How does a binder cover a surface where nonpolar side chains, charged groups and exposed backbone lie side by side? Burying nonpolar surface is generally favorable, but polar groups that lose their water need new partners. Here a nanobody faces that problem on the helices and loops of 50S ribosomal protein L5 from Candidatus Comchoanobacteraceae.

Target sequence: MTAIKASVSKNKVSAKTGSARQDIEKQVMKKYGLKSNMAVPKVIKVTVNMGLGQNANDKKELENALQEMALITGQKPVVTKVRKSEANFKIRQGWPIGIKVTLRKERMDDFINYLLTMTMPAVREFRGIKKQSLDQQGNLSLGIPDQSVFRSIPFEMILSIHGLDITVTTSGRNREMSYDVLKLMGFPFIEKEEGGSNGN

Starting nanobody: EVQLQASGGGLVQPGGSLRLSCAASGITYRINVMSWYRQAPGKQREVVATINVAGTTMYQDSVEGRFTISRDMAKNTVYLQMNSLKPEDTAVYFCNAESLFSFPKQYWGQGTQVTVSS

Backbone model:
């Protein structure tokens, strides 16, 4: 569902491009004075993590979470385990603590599209992605608090509610350029308020 | 696969209006952006308007203010409302859908003729 109308000023297309991808690259190249489209950020991979905490020790919970992640991402996840014991003796090296999957290429594209078109609109009170969710290199971190927003999971399969941490890794070297690219590709960023100052 | 079916073209007088529709079927969640292109006889195909899944719209300068692109996500349908039509808008209009990330793919619909003449 599209809930937010774009600003009246001023996303313009070039009349003679052969694709929206090319048009986005040209706009970003022009804005940043880039000489090559290779310098325009691309999405490289998406990492999805589901922390299970104590539920990782319950075989039924772990098996269900693995199935949920496979339905969400279309790829078999791996179990993440404690790498080093910390002074906290509730957590020992080698214990399962969550599951993760790394998506690339077509499976990544499918997941991103699914996230943007089906999942994020279903998150209650979702207002958009904060620009601060991009790090200095232009990688995006998103939290989905409740895996049940993914329609591919049958409701009866869910034993416990678990959040997902989604990291979108780009080839970018700075936040501003990746922000512009991701916004034009359909990531629903919060528009920055202009109250107080027209500084940004 | 994604299949696109465009409709709504026709003959209209200058100053008139038409509304084009493009319905998508198949694996539609793979689409980041949908666009309308047009091609007049003897000219290269050009992009007219684009809308992404967040609702961000982009328009060619010659149609901004006259054309409005919109979408109904539940119906997987994109629309082009064309107002104040001019003879230079005469063309075959094509619906396009595109996946934008690591392996860009485009899907094209059949064209629909728009003719603006007195």
């Amino acid at each position: 569902m599209t809930a937010i109308k774009a600003s009246v000023s001023k996303n313009k297309v070039s009349a003679k491009t052969g694709s929206a991808r090319q048009d986005i690259e040209k706009q970003v190249m022009k804005k940043y004075g880039l000489k090559s489209n290779m310098a325009v950020p691309k999405v490289i991979k998406v990492t999805v993590n589901m922390g299970l905490g104590q539920n990782a020790n319950d075989k039924k919970e772990l098996e269900n979470a693995l199935q949920e992640m496979a339905l969400i991402t279309g790829q078999k996840p791996v179990v993440t385990k404690v790498r080093k014991s910390e002074a906290n003796f509730k957590i020992r090296q080698g214990w399962p603590i969550g599951i993760k999957v790394t998506l690339r290429k077509e499976r990544m594209d499918d997941f991103i599209n699914y996230l943007l078109t089906m999942t994020m609109p279903a998150v209650r009170e979702f207002r958009g992605i904060k620009k601060q969710s991009l790090d200095q290199q232009g990688n995006l971190s998103l939290g989905i608090p409740d895996q049940s927003v993914f329609r591919s999971i049958p409701f009866e399969m869910i034993l416990s509610i678990h959040g997902l941490d989604i990291t979108v890794t780009t080839s970018g070297r700075n936040r501003e350029m990746s922000y512009d690219v991701l916004k034009l590709m359909g990531f629903p960023f919060i528009e920055k308020e202009e109250g107080g100052s027209n500084g940004n | 696969e994604v299949q696109l079916q465009a409709s709504g073209g026709g003959l209209v007088q200058p100053g008139g209006s038409l509304r084009l529709s493009c319905a998508a079927s198949g694996i539609t969640y793979r689409i980041n952006v949908m666009s309308w292109y047009r091609q007049a006889p003897g000219k290269q195909r050009e992009v007219v308007a684009t809308i992404n899944v967040a609702g961000t719209t982009m328009y060619q300068d010659s149609v901004e203010g006259r054309f409005t692109i919109s979408r109904d996500m539940a119906k997987n349908t994109v629309y082009l409302q064309m107002n104040s039509l001019k003879p230079e808008d005469t063309a075959v209009y094509f619906c396009n859908a595109e996946s934008l990330f690591s392996f860009p793919k485009q899907y094209w619909g059949q064209g629909t003729q728009v003719t603006v003449s007195s």

All structures and outcomes here come from computed predictions, not measurements. Residues are numbered sequentially along each chain, without an antibody numbering scheme.

## Mutant 1

I'd call Ala54Pro with Leu100Val a heavy loser for predicted binding. Beforehand, Ala54 in CDR2 touches target Gly186 and Pro188, while Leu100 in CDR3 rests against target Ala20, Arg21 and Met185. The mutant cannot be placed reliably. Proline may constrain its loop, or valine may lack reach, but their effects cannot be separated.

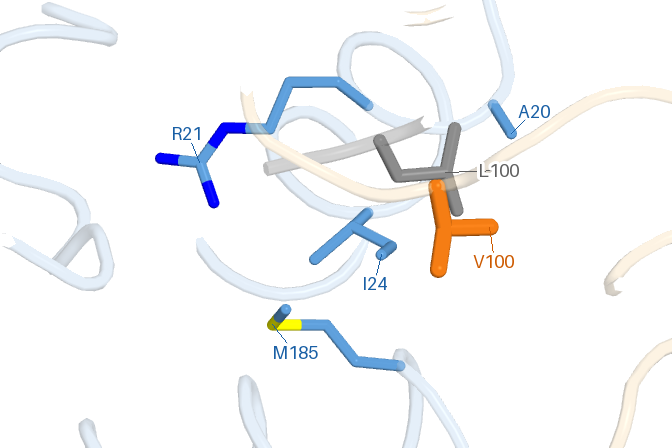
Leu100Val is shown near target Ala20, Arg21 and Met185, with the old side chain gray, the new one orange and target residues blue. In every panel, a dashed line is a polar contact in that particular model; a bond that most other predictions lack is treated as absent in the text.

## Mutant 2

Introduced into the starting design, Asn52Tyr produces a large loss in predicted binding. Asn52 in CDR2 hydrogen-bonds to the backbone of target Lys183 and Leu184 and lies against target Gly186. No convincing complex emerges with tyrosine, whose ring probably cannot reproduce the compact amide's fit.

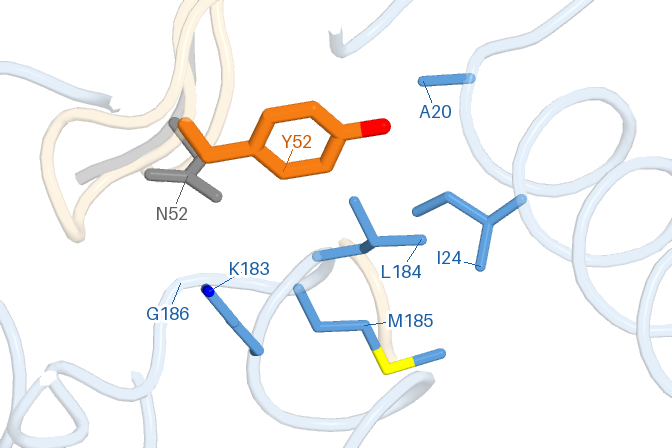
Asn52Tyr is overlaid on the earlier pose, beside target Lys183 through Gly186.

## Mutant 3

Once Phe101Gly is introduced, the modelled interaction weakens. The CDR3 phenylalanine nestles among target Val43, Asp109, Ile112, Met185 and Phe187, whereas glycine only grazes Asp109. Binder Tyr29 and Asn32 gain contacts as CDR2 loses some, a trade that apparently cannot repay vacating this largely hydrophobic patch.

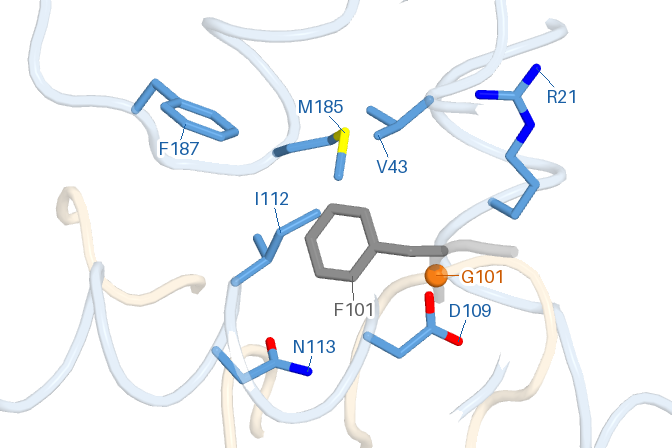
Phe101Gly is shown among target Val43, Asp109, Ile112, Met185 and Phe187.

## Mutant 4

Modelled with the target, the Asn52Leu and Tyr59Glu variant appears to be a far weaker binder, and its placement is uncertain. Leucine is about asparagine's size but cannot make its side-chain hydrogen bonds. Tyr59, also in CDR2, pairs its backbone with that of target Asn11 and Val13, an arrangement glutamate might unsettle indirectly. Either mutation could be responsible.

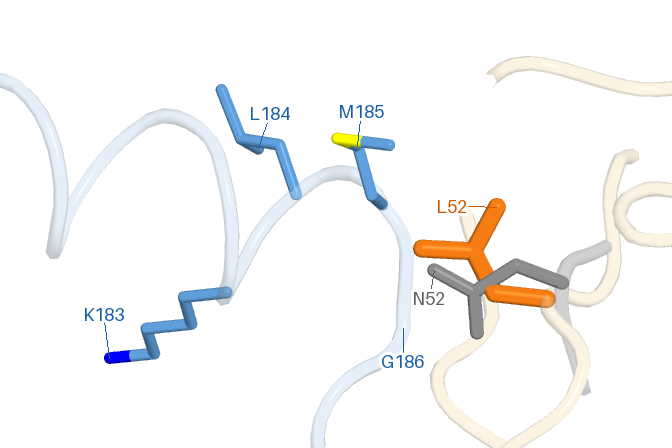
Asn52Leu is shown beside target Lys183 through Gly186.

## Mutant 5

The sequence containing Phe101Glu and Phe103Leu is predicted to bind much more loosely, with no dependable pose. Glutamate would bring a negative charge to the target's hydrophobic patch, beside its Asp109, which is a plausible penalty. Leucine may also disturb the packing of binder Phe103 against target Lys105 and Glu106.

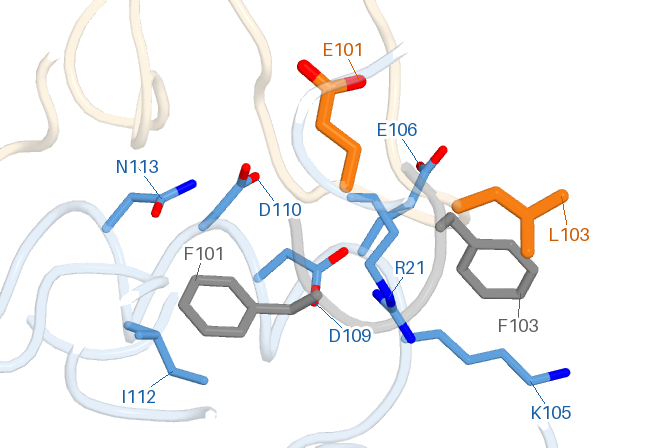
Phe101Glu and Phe103Leu are overlaid on the earlier pose, near target Lys105, Glu106, Asp109 and Ile112.

## Mutant 6

Set against the starting design, the Tyr59Trp and Phe103Asp variant is a stronger predicted binder. Trp59 preserves the backbone pairing with target Asn11 and Val13. Asp103 keeps a backbone hydrogen bond to target Asp109 but gives up the phenylalanine's packing, and binder Leu100 and Phe101 lose their hydrogen bonds to target Arg21. These contacts do not explain the gain. Both mutations are carried forward.

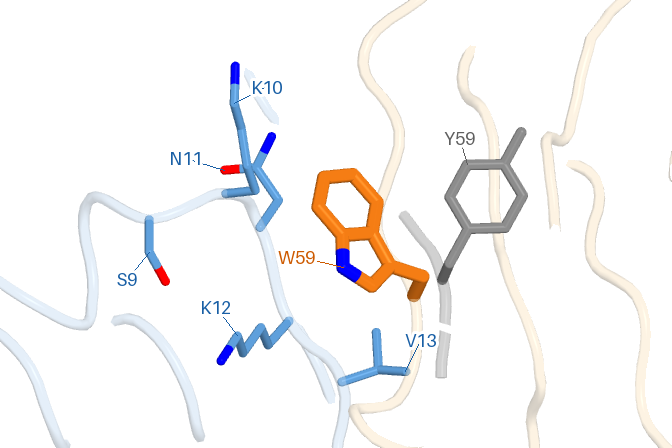
Tyr59Trp is shown alongside target Ser9 through Val13.

## Mutant 7

I'd call Val33Ala with Trp59Tyr a loser by a wide margin for predicted binding. Val33 in CDR1 touches target Ala20, and the shorter alanine may fail to reach it. Tyrosine at 59 supported the backbone pairing earlier, though restoring it could forfeit some benefit of tryptophan. Without a trustworthy structure, both possibilities remain open.

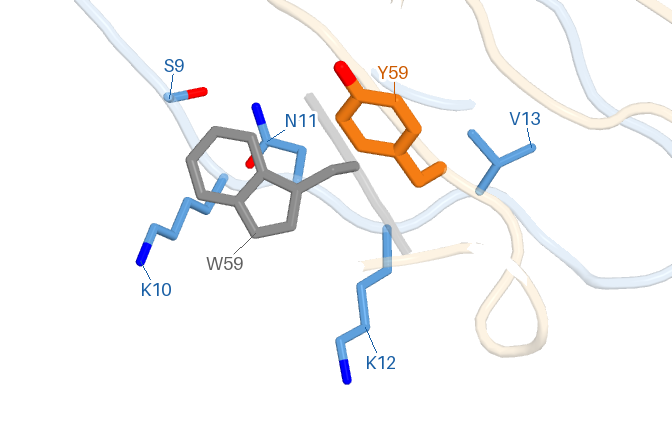
Trp59Tyr is shown alongside target Ser9 through Val13.

## Mutant 8

Introduced into the best design so far, Asn52Thr produces a steep loss in computed binding and leaves the pose unresolved. Threonine is polar, but its shorter, branched side chain may miss the backbone of target Lys183 and Leu184. Taken with tyrosine and leucine, this suggests that the position needs asparagine's geometry as well as its polarity.

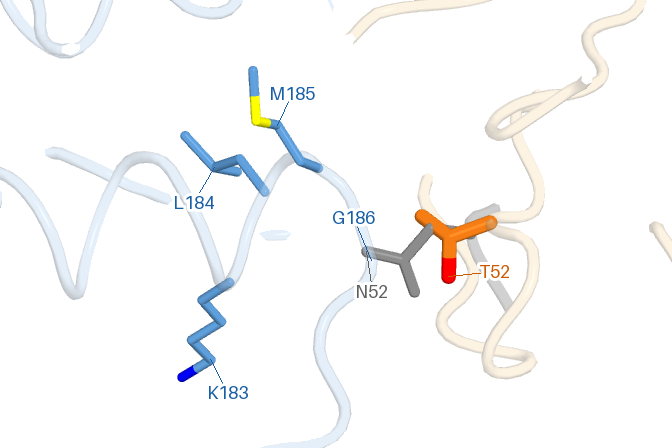
Asn52Thr is shown beside target Lys183 through Gly186.

## Mutant 9

Once Glu98Leu and Phe101Leu are introduced, the predicted interaction weakens sharply. Glu98 in CDR3 hydrogen-bonds to the backbone of target Ala20 and Arg21, which a leucine side chain cannot do. At 101, leucine remains hydrophobic but may fill the ring's space poorly. No reliable complex emerges, and neither mutation can be blamed alone.

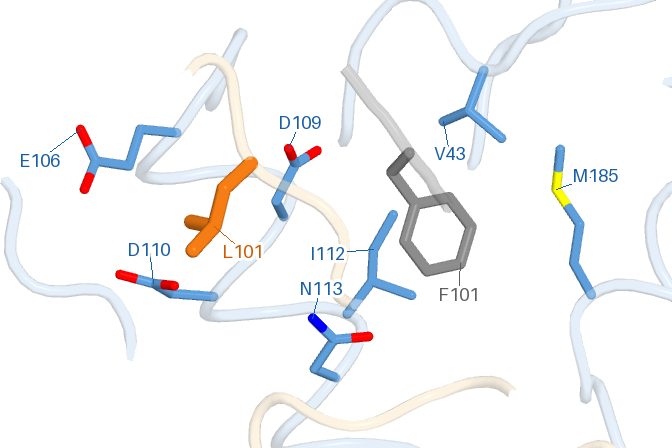
Phe101Leu is overlaid on the earlier pose, near target Val43, Ile112 and Met185.

## Mutant 10

Modelled with the target, the Tyr29Arg, Ala54Ser and Met58Lys variant appears to be a stronger binder. Tyr29 in CDR1, by now resting on target Tyr114, gives way to an arginine with a salt bridge to target Asp110 and a backbone hydrogen bond to target Asn113. In CDR2, Lys58 retains methionine's packing against target Asn11 and Val13 and adds a salt bridge to target Asp23. Ser54 still touches target Gly186 but leaves Pro188, and binder Asn52 loses its bond to target Leu184.

Pairing positive side chains with the target's acids plausibly helps, although no mutation is tested alone. All three are carried forward.

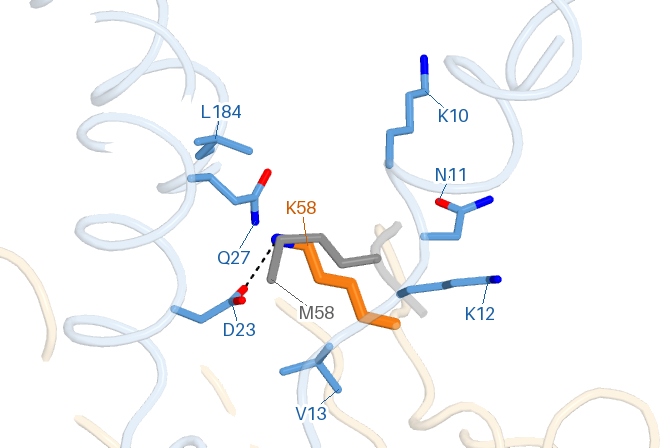
Met58Lys is shown with target Asn11, Val13 and Asp23.

## Mutant 11

The sequence containing Arg30Asp and Trp59Phe is expected to bind far more loosely, and it cannot be positioned with confidence. Arg30 in CDR1 lies against target Glu106, Asp109 and Asp110, forming a salt bridge with the last, so aspartate would probably be repelled. Phenylalanine may also alter the fit of Trp59 against target Asn11.

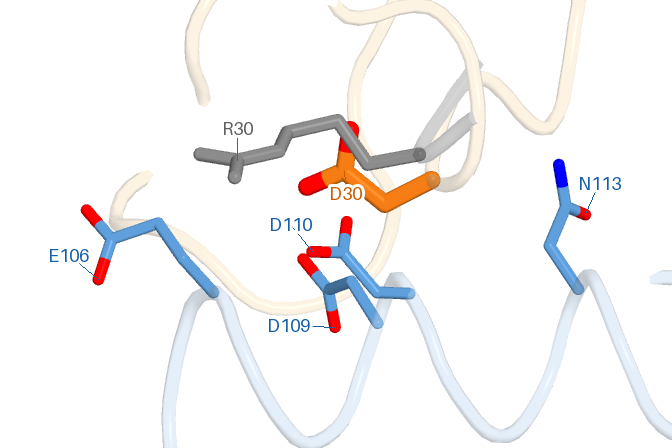
Arg30Asp is overlaid on the earlier pose, near target Glu106, Asp109 and Asp110.

## Mutant 12

Set against the best design so far, Pro104Gly gives a roughly equivalent predicted binder. The CDR3 proline leans on target Arg21, which glycine scarcely reaches. Binder Ser102 gains a backbone hydrogen bond to that arginine, perhaps compensating. Proline is retained.

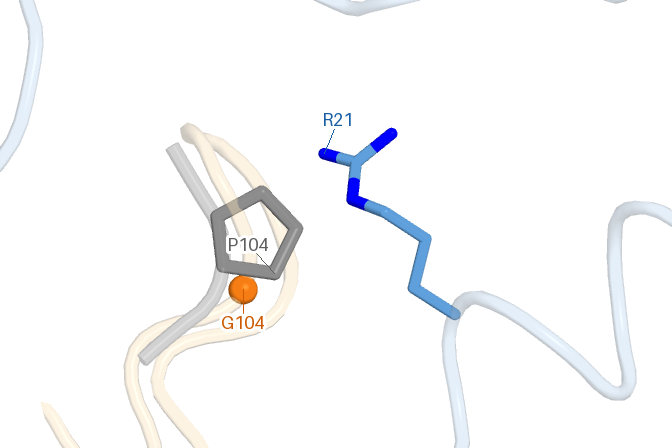
Pro104Gly is shown beside target Arg21.

## Mutant 13

I'd call Ser99Tyr a winner for predicted binding. Ser99 in CDR3 hydrogen-bonds to target Asp109, whereas tyrosine only brushes target Glu106 and Asp109, so its own contacts do not explain the gain. The benefit may be indirect: binder Phe101 gains a backbone hydrogen bond to target Asp109, and binder Ser54 bonds to the backbone of target Gly186. The mutation is carried forward.

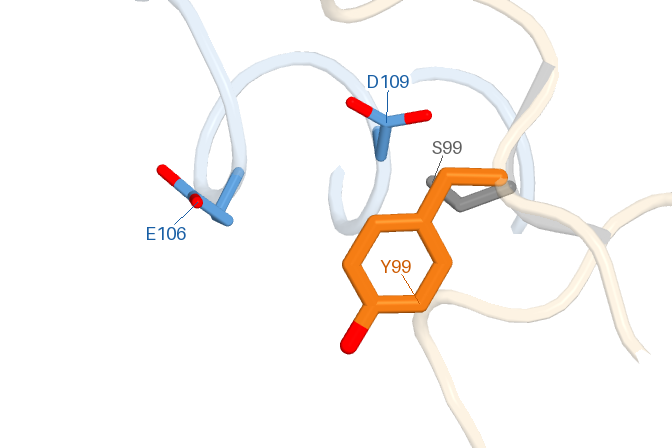
Ser99Tyr is shown near target Glu106 and Asp109.

## Mutant 14

Introduced into the best design so far, Asn32Met and Gly55Gln produce a large loss in predicted binding, leaving no credible pose. Methionine cannot replace the hydrogen bond from Asn32 in CDR1 to target Asn113. Gly55 has no consistent target contact, but may permit a CDR2 turn that glutamine strains. The cost could come from either.

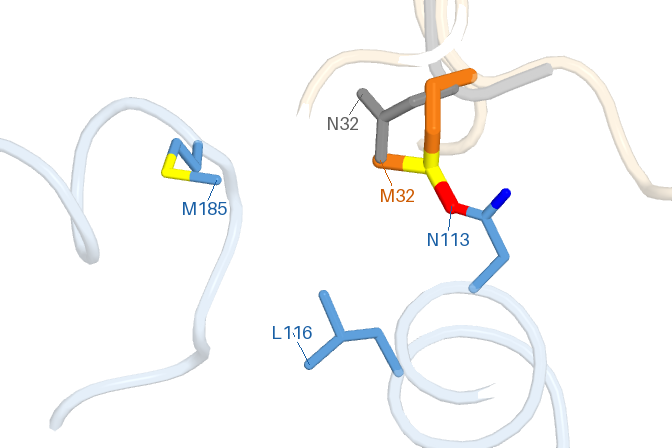
Asn32Met is shown with target Asn113, Leu116 and Met185.

## Mutant 15

Once Arg29Tyr, Trp59Tyr and Gln106Glu are introduced, the computed interaction weakens greatly and its geometry becomes uncertain. Tyr29 cannot keep the salt bridge to target Asp110, and Tyr59 offers a smaller ring beside target Asn11. Gln106 in CDR3 hydrogen-bonds to the backbone of target Gly18, probably as a donor, a role glutamate cannot fill. Any of these may contribute.

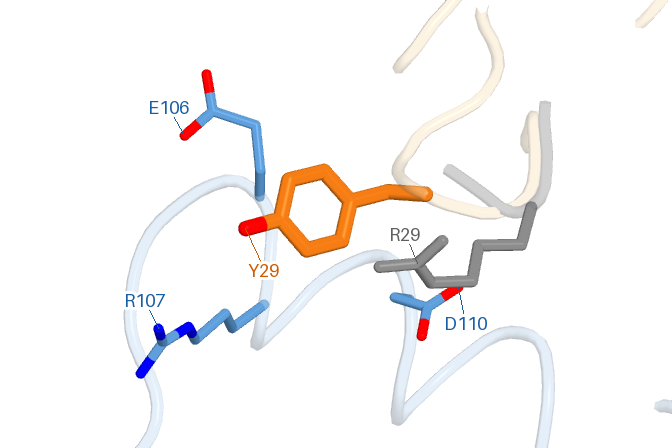
Arg29Tyr is shown near target Glu106, Arg107 and Asp110.

## What the predictions favor

The best design overall is mutant 13, which carries Tyr29Arg, Ala54Ser, Met58Lys, Tyr59Trp, Ser99Tyr and Phe103Asp. Its predicted binding is far better than the starting design's, and its interface is modelled with confidence.

Final sequence: EVQLQASGGGLVQPGGSLRLSCAASGITRRINVMSWYRQAPGKQREVVATINVSGTTKWQDSVEGRFTISRDMAKNTVYLQMNSLKPEDTAVYFCNAEYLFSDPKQYWGQGTQVTVSS

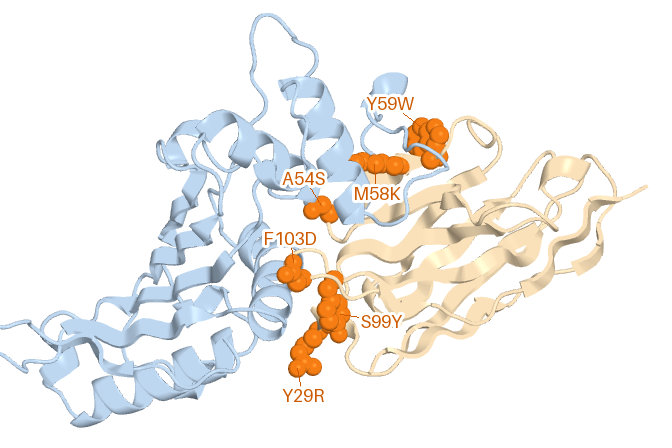
The final complex shows the target in pale blue and the binder in pale orange, with side chains that differ from the start as orange spheres.

The predictions favor a binder that fills the target's hydrophobic patch with an aromatic ring at position 101, alongside nonpolar Leu100. They favor positive side chains at binder positions 29 and 30, facing target Asp110, and at 58, facing target Asp23.

Hydrogen bonds complete the fit. Binder Asn32 meets target Asn113, CDR3 gathers around target Asp109, and binder Ser54, Glu98 and Gln106 engage target backbone. Binder Trp59 pairs backbone to backbone with the target's loop, though its side chain's contribution is never isolated. The binder's Tyr99 and Asn52 are also worth keeping, although neither is prominent among the final contacts.

The predictions argue against replacing Asn52 or stripping the ring from position 101. Less certainly, because the evidence comes from combined mutations, they discourage acids at binder positions 30 and 101, smaller side chains at 33 and 100, and nonpolar replacements at 32 and 98.